An asparagine at the very end of the chain marked one edge of the site on odorant-binding protein 56g, from the Drosophila melanogaster group, against which a 75-residue minibinder was varied. Every structure and effect described here came from computational prediction, and none was measured.

The target sequence was: MRATFALTLLLGCLSGILAQQANIDSSVSKELVTDCLKENGVTPQDLADLQSGKVKAEDAKDNVKCSSQCILVKSGFMDSTGKLLTDKIKSYYANSNFKDVIEKDLDRCSAVKGANACDTAFKILSCFQAAN

The starting binder sequence was: NPPPPFSLSILIIIIQLIILYEIRDYLREKLRKAGPEERREIRRRLRRIERRIERLERKLEEMAAEEEEEEQEEQ

The binder comprised an N-terminal loop and two helices. The first helix laid leucines and isoleucines against target residues including V33, L47, I71, F77 and F128, while the highly charged second helix made sparser contact. Each design added one mutation to the best binder so far, termed the incumbent.

The first design carried Q16->W in the first helix, where the glutamine had packed against target Q129 and hydrogen-bonded to the terminal asparagine, N132. Predicted affinity decreased. The tryptophan still met Q129, but the hydrogen bond was gone and the binder shifted, suggesting that the large ring fitted poorly at this polar edge.

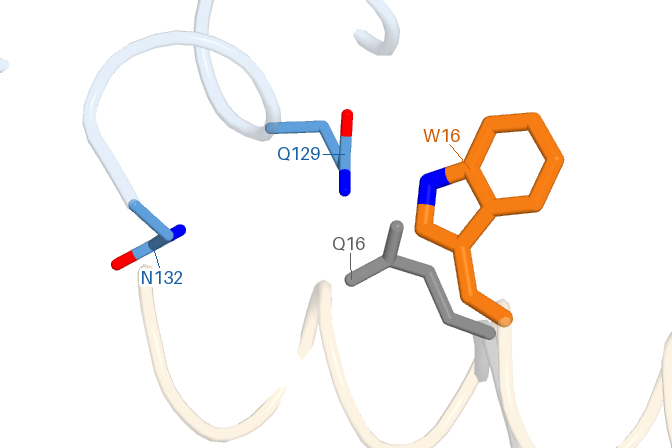
Q16->W beside target Q129 and N132, with the old side chain in gray, the new one in orange and target residues in blue. Dashes in these pictures mark polar contacts in a single prediction; the text follows the consensus of the predictions, so the two can differ.

Two residues along, I18->R replaced an isoleucine that had rested on target K30 and V33. The mutation was predicted to destabilize the complex severely. No reliable binding arrangement emerged, so new contacts could not be assigned. A positive charge was probably ill suited to a spot between a valine and a lysine.

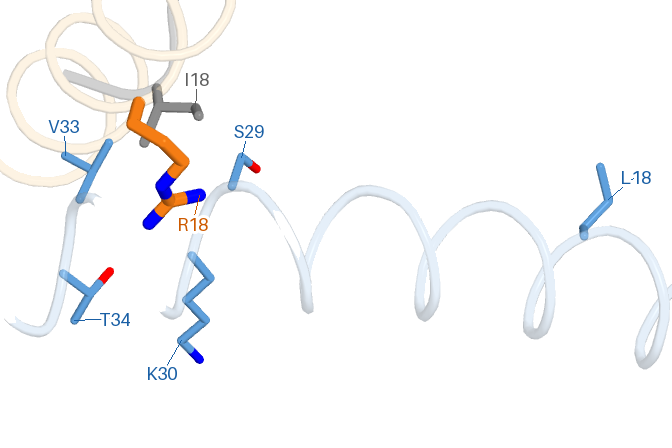
I18->R with target S29, K30, V33 and T34.

In the second helix, R52->K exchanged an arginine that had made no consistent contact with the target. Predicted affinity increased, and this design became the incumbent. The lysine kept the positive charge and only grazed target Q51, too little contact to explain the gain.

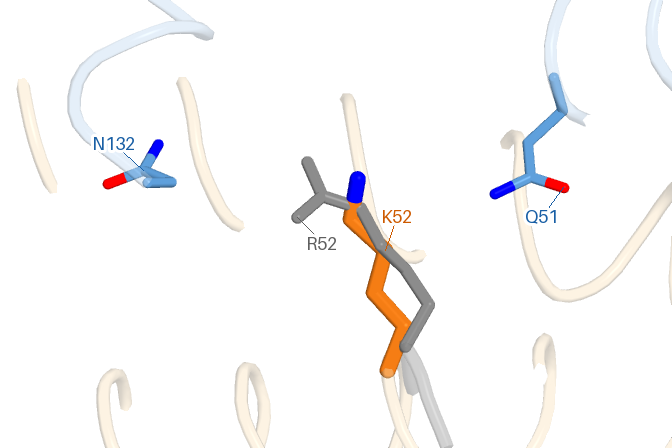
R52->K near target Q51 and N132.

Near the binder's C-terminus, E74->N removed a glutamate that had brushed target N95. Predicted affinity was essentially unchanged, and the mutation was not retained. The binder moved and the asparagine found no lasting partner, implying that the original contact had contributed little.

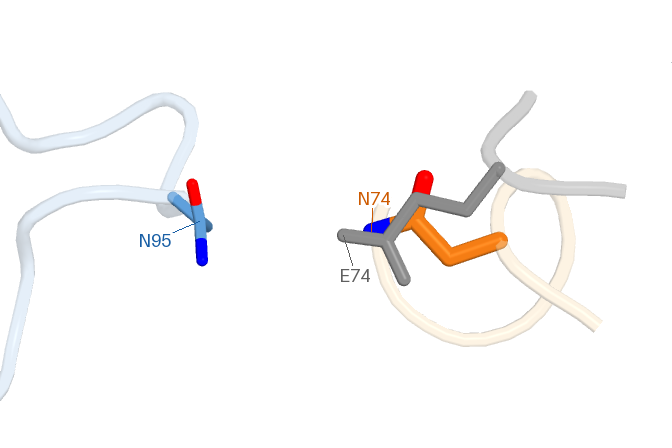
E74->N near target N95.

The next design, L17->K, altered a first-helix leucine with no persistent target contact. It was predicted to destabilize the complex and was discarded. The lysine likewise lacked a partner, but the binder shifted: its P4 left target Y92, its L8 backbone lost a hydrogen bond to target Y93, and its Q16 lost the bond to target N132. The cost therefore appeared indirect, perhaps because the leucine had helped to seat the helix.

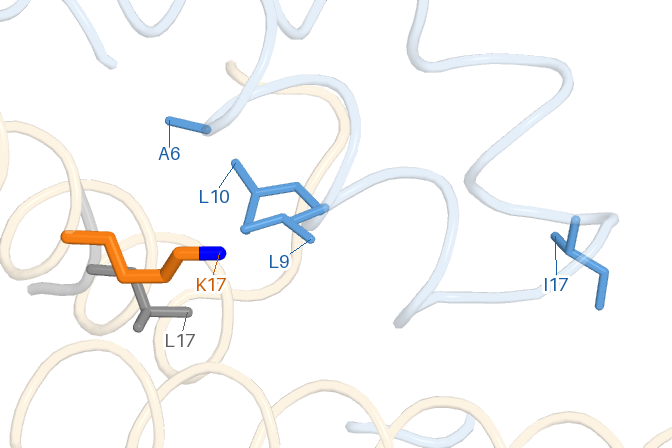
L17->K with target A6, L9, L10 and I17.

At the start of that helix, L8->E replaced a leucine that had nestled among target F77, I102 and F128, its backbone bonded to target Y93. Predicted affinity fell sharply. The variant could not be placed on the target with confidence. Burying a carboxylate among nonpolar side chains would strip away its water without compensation, a likely cause of the loss.

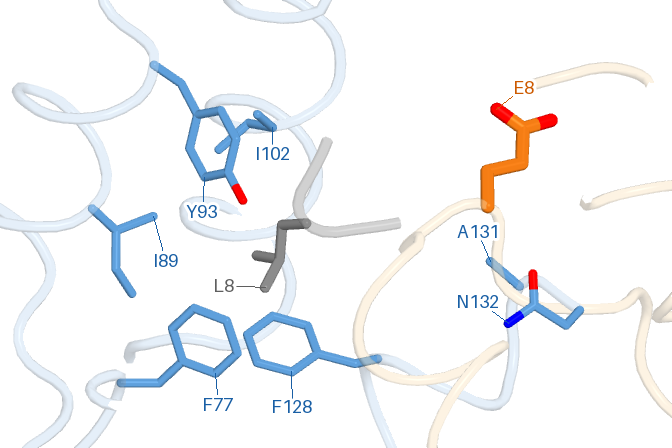
L8->E laid onto the earlier design's pose, among target F77, Y93, I102 and F128.

Further along the helix, E22->I changed a glutamate that had only skimmed target K30, T34, P44 and L47. The mutation was predicted to stabilize the complex and joined R52->K in the incumbent. The isoleucine packed against target P44 and L47, plausibly extending the helix's hydrophobic face over a patch that a charged side chain had used poorly. The binder also repositioned, and its L8 lost contact with target I102.

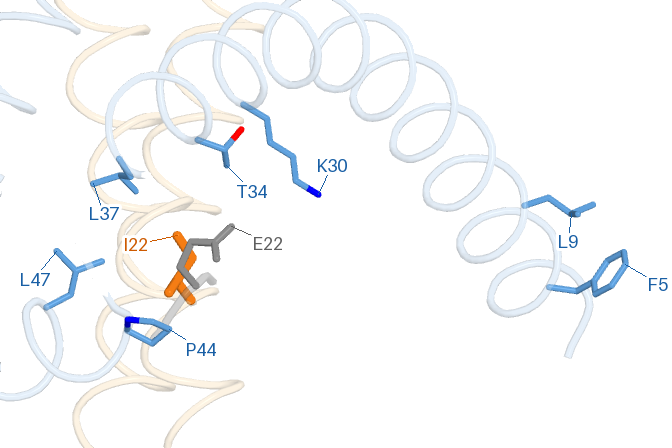
E22->I with target K30, T34, L37, P44 and L47.

In the N-terminal loop, P4->E substituted a proline that, in this incumbent, lay against target F77 and Y92 and bonded to Y92 through its backbone. Predicted affinity stayed about level, so the proline remained. The glutamate met target S96 and hydrogen-bonded to it. As the binder shifted, its P3, S7 and L8 lost contacts with target Y92 or Y93, while its L11 and I15 reached target V28 and its S9 bonded to target D105. These gains and losses may have cancelled.

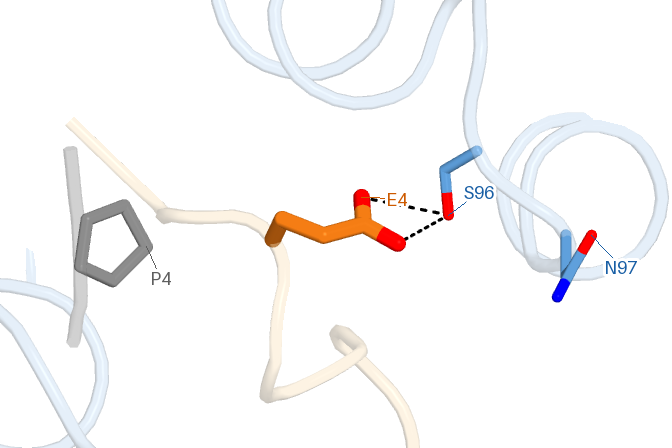
P4->E near target S96 and N97, with the old binder laid onto the new pose.

The mutation I10->E placed an acidic residue in the first helix, where the isoleucine had had no regular target partner. Predicted affinity rose, and the design took over as the incumbent. The glutamate made only glancing contact with target F98, but the binder settled differently. Its S9 gained a hydrogen bond to target D105, and its P4 moved onto target Y93 and S96, giving up F77 and the backbone bond to Y92; binder P3 also left Y92. The benefit may have come from this rearrangement, or from putting a polar residue at a position with little target surface to bury.

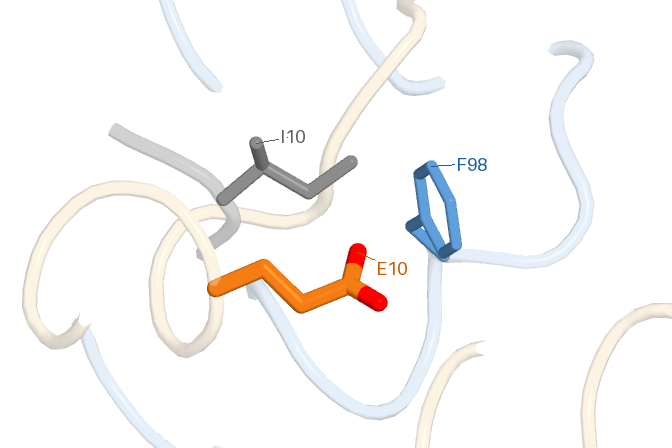
I10->E near target F98.

Toward the far end of the first helix, Y26->H replaced a tyrosine that had covered target P44, Q45 and A48 and hydrogen-bonded to Q45. The predicted effect was neutral, and the incumbent stood. Histidine lost A48 but preserved the other interactions, so a smaller ring capable of hydrogen bonding seemed sufficient.

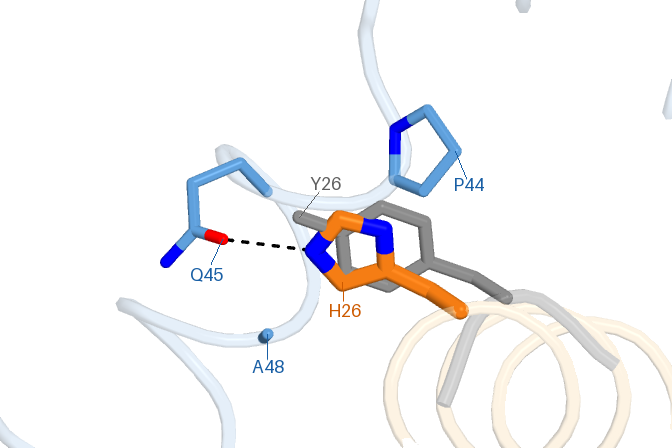
Y26->H with target P44, Q45 and A48.

Position 16 was revisited with Q16->P, the glutamine now lying against target Q129 and N132 and still bonded to the latter. The design was predicted to destabilize the complex markedly. Proline retained only Q129, and in the shifted complex binder P4 lost target Y93 and S96 and binder S7 lost target F98, although the L8 backbone regained its bond to Y93. Lacking an amide hydrogen, proline probably distorted the helix, which would account for such distant effects.

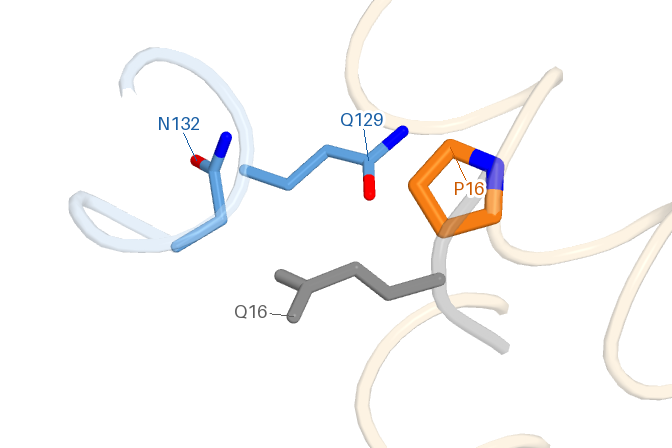
Q16->P beside target Q129 and N132.

Another design introduced I18->F, at an isoleucine then in contact with target S29, K30 and V33. Predicted affinity did not change appreciably, and the isoleucine was kept. Phenylalanine occupied the same surface, and the backbone of binder L8 bonded to target Y93. Considered alongside the arginine variant, this suggested that nonpolar character mattered more here than exact shape.

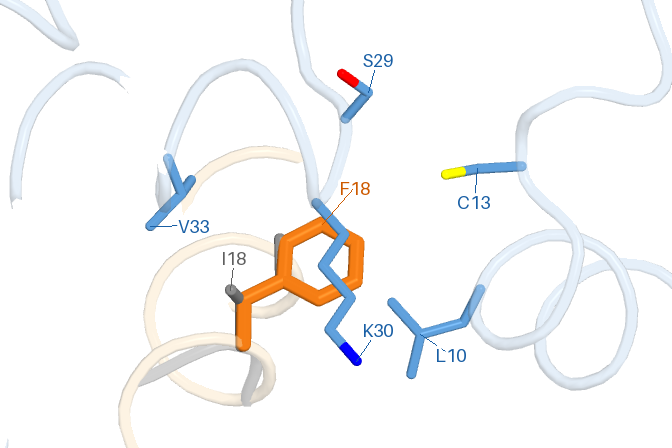
I18->F with target S29, K30 and V33.

With L8->Q, an uncharged amide replaced the leucine, which in this incumbent again contacted target F77, I102 and F128. A large decrease in affinity was predicted. The glutamine abandoned that cluster and hydrogen-bonded to the backbone of target Q129. The displaced binder brought its S9 onto target I102 and its E10 and M63 onto target F98, but its P4 lost target Y92, Y93 and S96. Since glutamate had also been heavily penalized, the problem was probably polarity in a hydrophobic pocket, with or without charge.

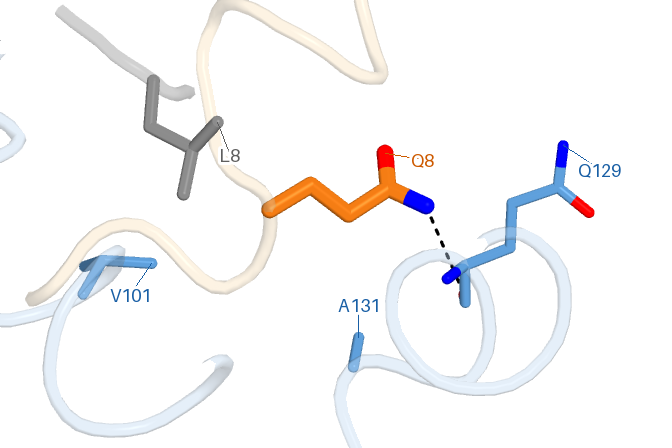
L8->Q near target V101, Q129 and A131, with the old binder laid onto the new pose.

In the second helix, M63->L exchanged a methionine that had no stable target contact in the incumbent. The predicted stability of the complex was much the same, and the mutation was dropped. Leucine also stayed clear of the target, as might be expected for a conservative exchange outside the interface.

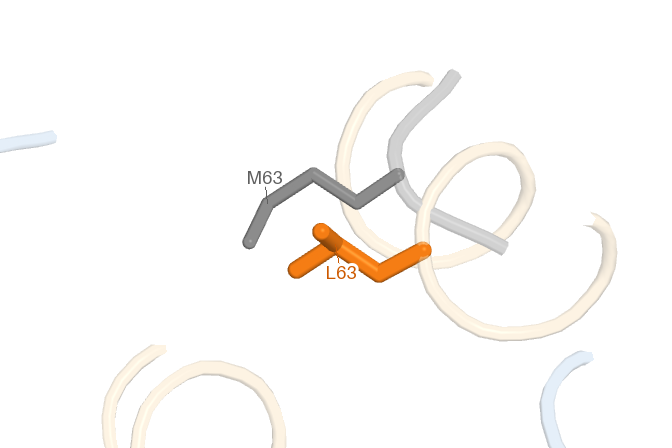
M63->L, with no target residue close enough to be drawn.

Two turns later, E71->L replaced a glutamate that had lightly touched target N97. Predicted affinity was again similar, leaving the incumbent in place. The leucine made no sustained contact, presumably because this polar margin offered it little to pack against.

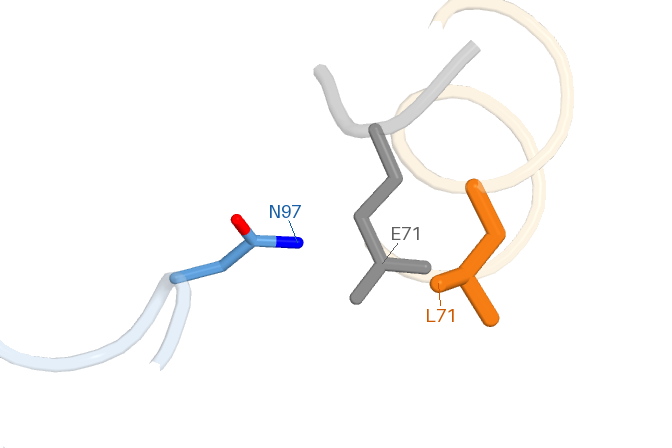
E71->L near target N97.

The mutation Q16->S shortened the side chain that had spanned target Q129 and N132 and bonded to N132. It was predicted neither to stabilize nor to destabilize the complex appreciably, and was not adopted. Serine hydrogen-bonded to target Q129 instead, and binder I14 gained contact with target V28. The bond to N132 thus seemed replaceable, and the earlier losses with tryptophan and proline more likely reflected bulk, backbone distortion or the lack of a substitute bond.

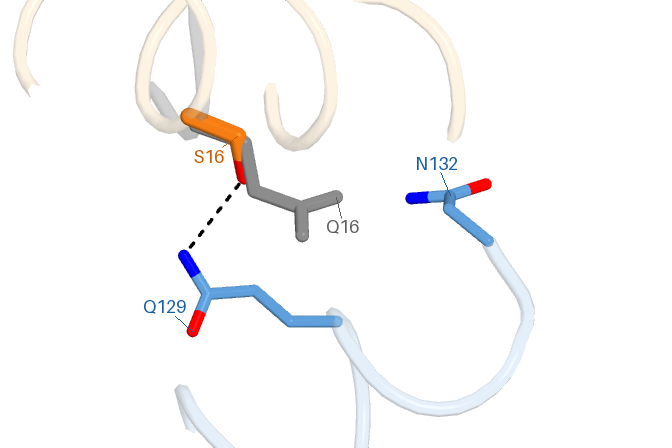
Q16->S beside target Q129 and N132.

The best design overall combined R52->K + E22->I + I10->E. Its interface was modelled with confidence, and its predicted affinity was far higher than that of the starting binder.

Its sequence was: NPPPPFSLSELIIIIQLIILYIIRDYLREKLRKAGPEERREIRRRLRRIERKIERLERKLEEMAAEEEEEEQEEQ

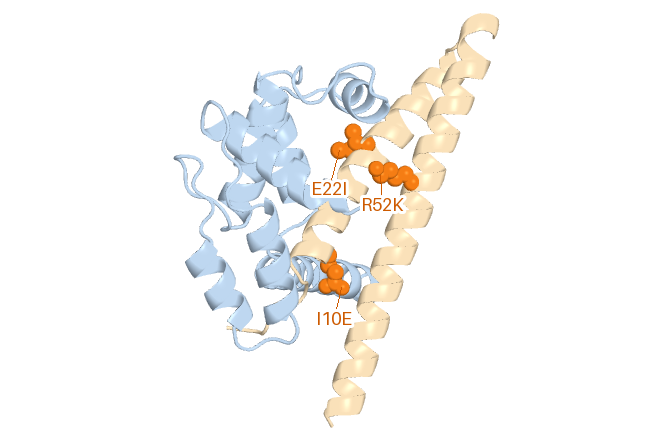
The final complex, with the target in pale blue, the binder in pale orange and the side chains that differ from the start as orange spheres.

Taken together, the predictions favored a binder with a continuous hydrophobic face along its first helix. They called for leucine at position 8 against target F77, I102 and F128, a nonpolar residue such as isoleucine or phenylalanine at 18 against target K30 and V33, and isoleucine over glutamate at 22 against target P44 and L47. Binder L11, I12, I15, I19 and I23 completed this face in the model, although they were never varied.

Around that face, the predictions favored hydrogen-bonding side chains: glutamine or serine at 16 beside target Q129 and N132, tyrosine or histidine at 26 beside target Q45, and the untested S9 opposite target D105. Glutamate at 10 and lysine at 52 were preferred despite minimal direct contact, whereas the substitutions at 4, 63, 71 and 74 made little difference. The choices to avoid, on these predictions, were polar or charged residues at 8, positive charge at 17 or 18, and tryptophan or proline at 16.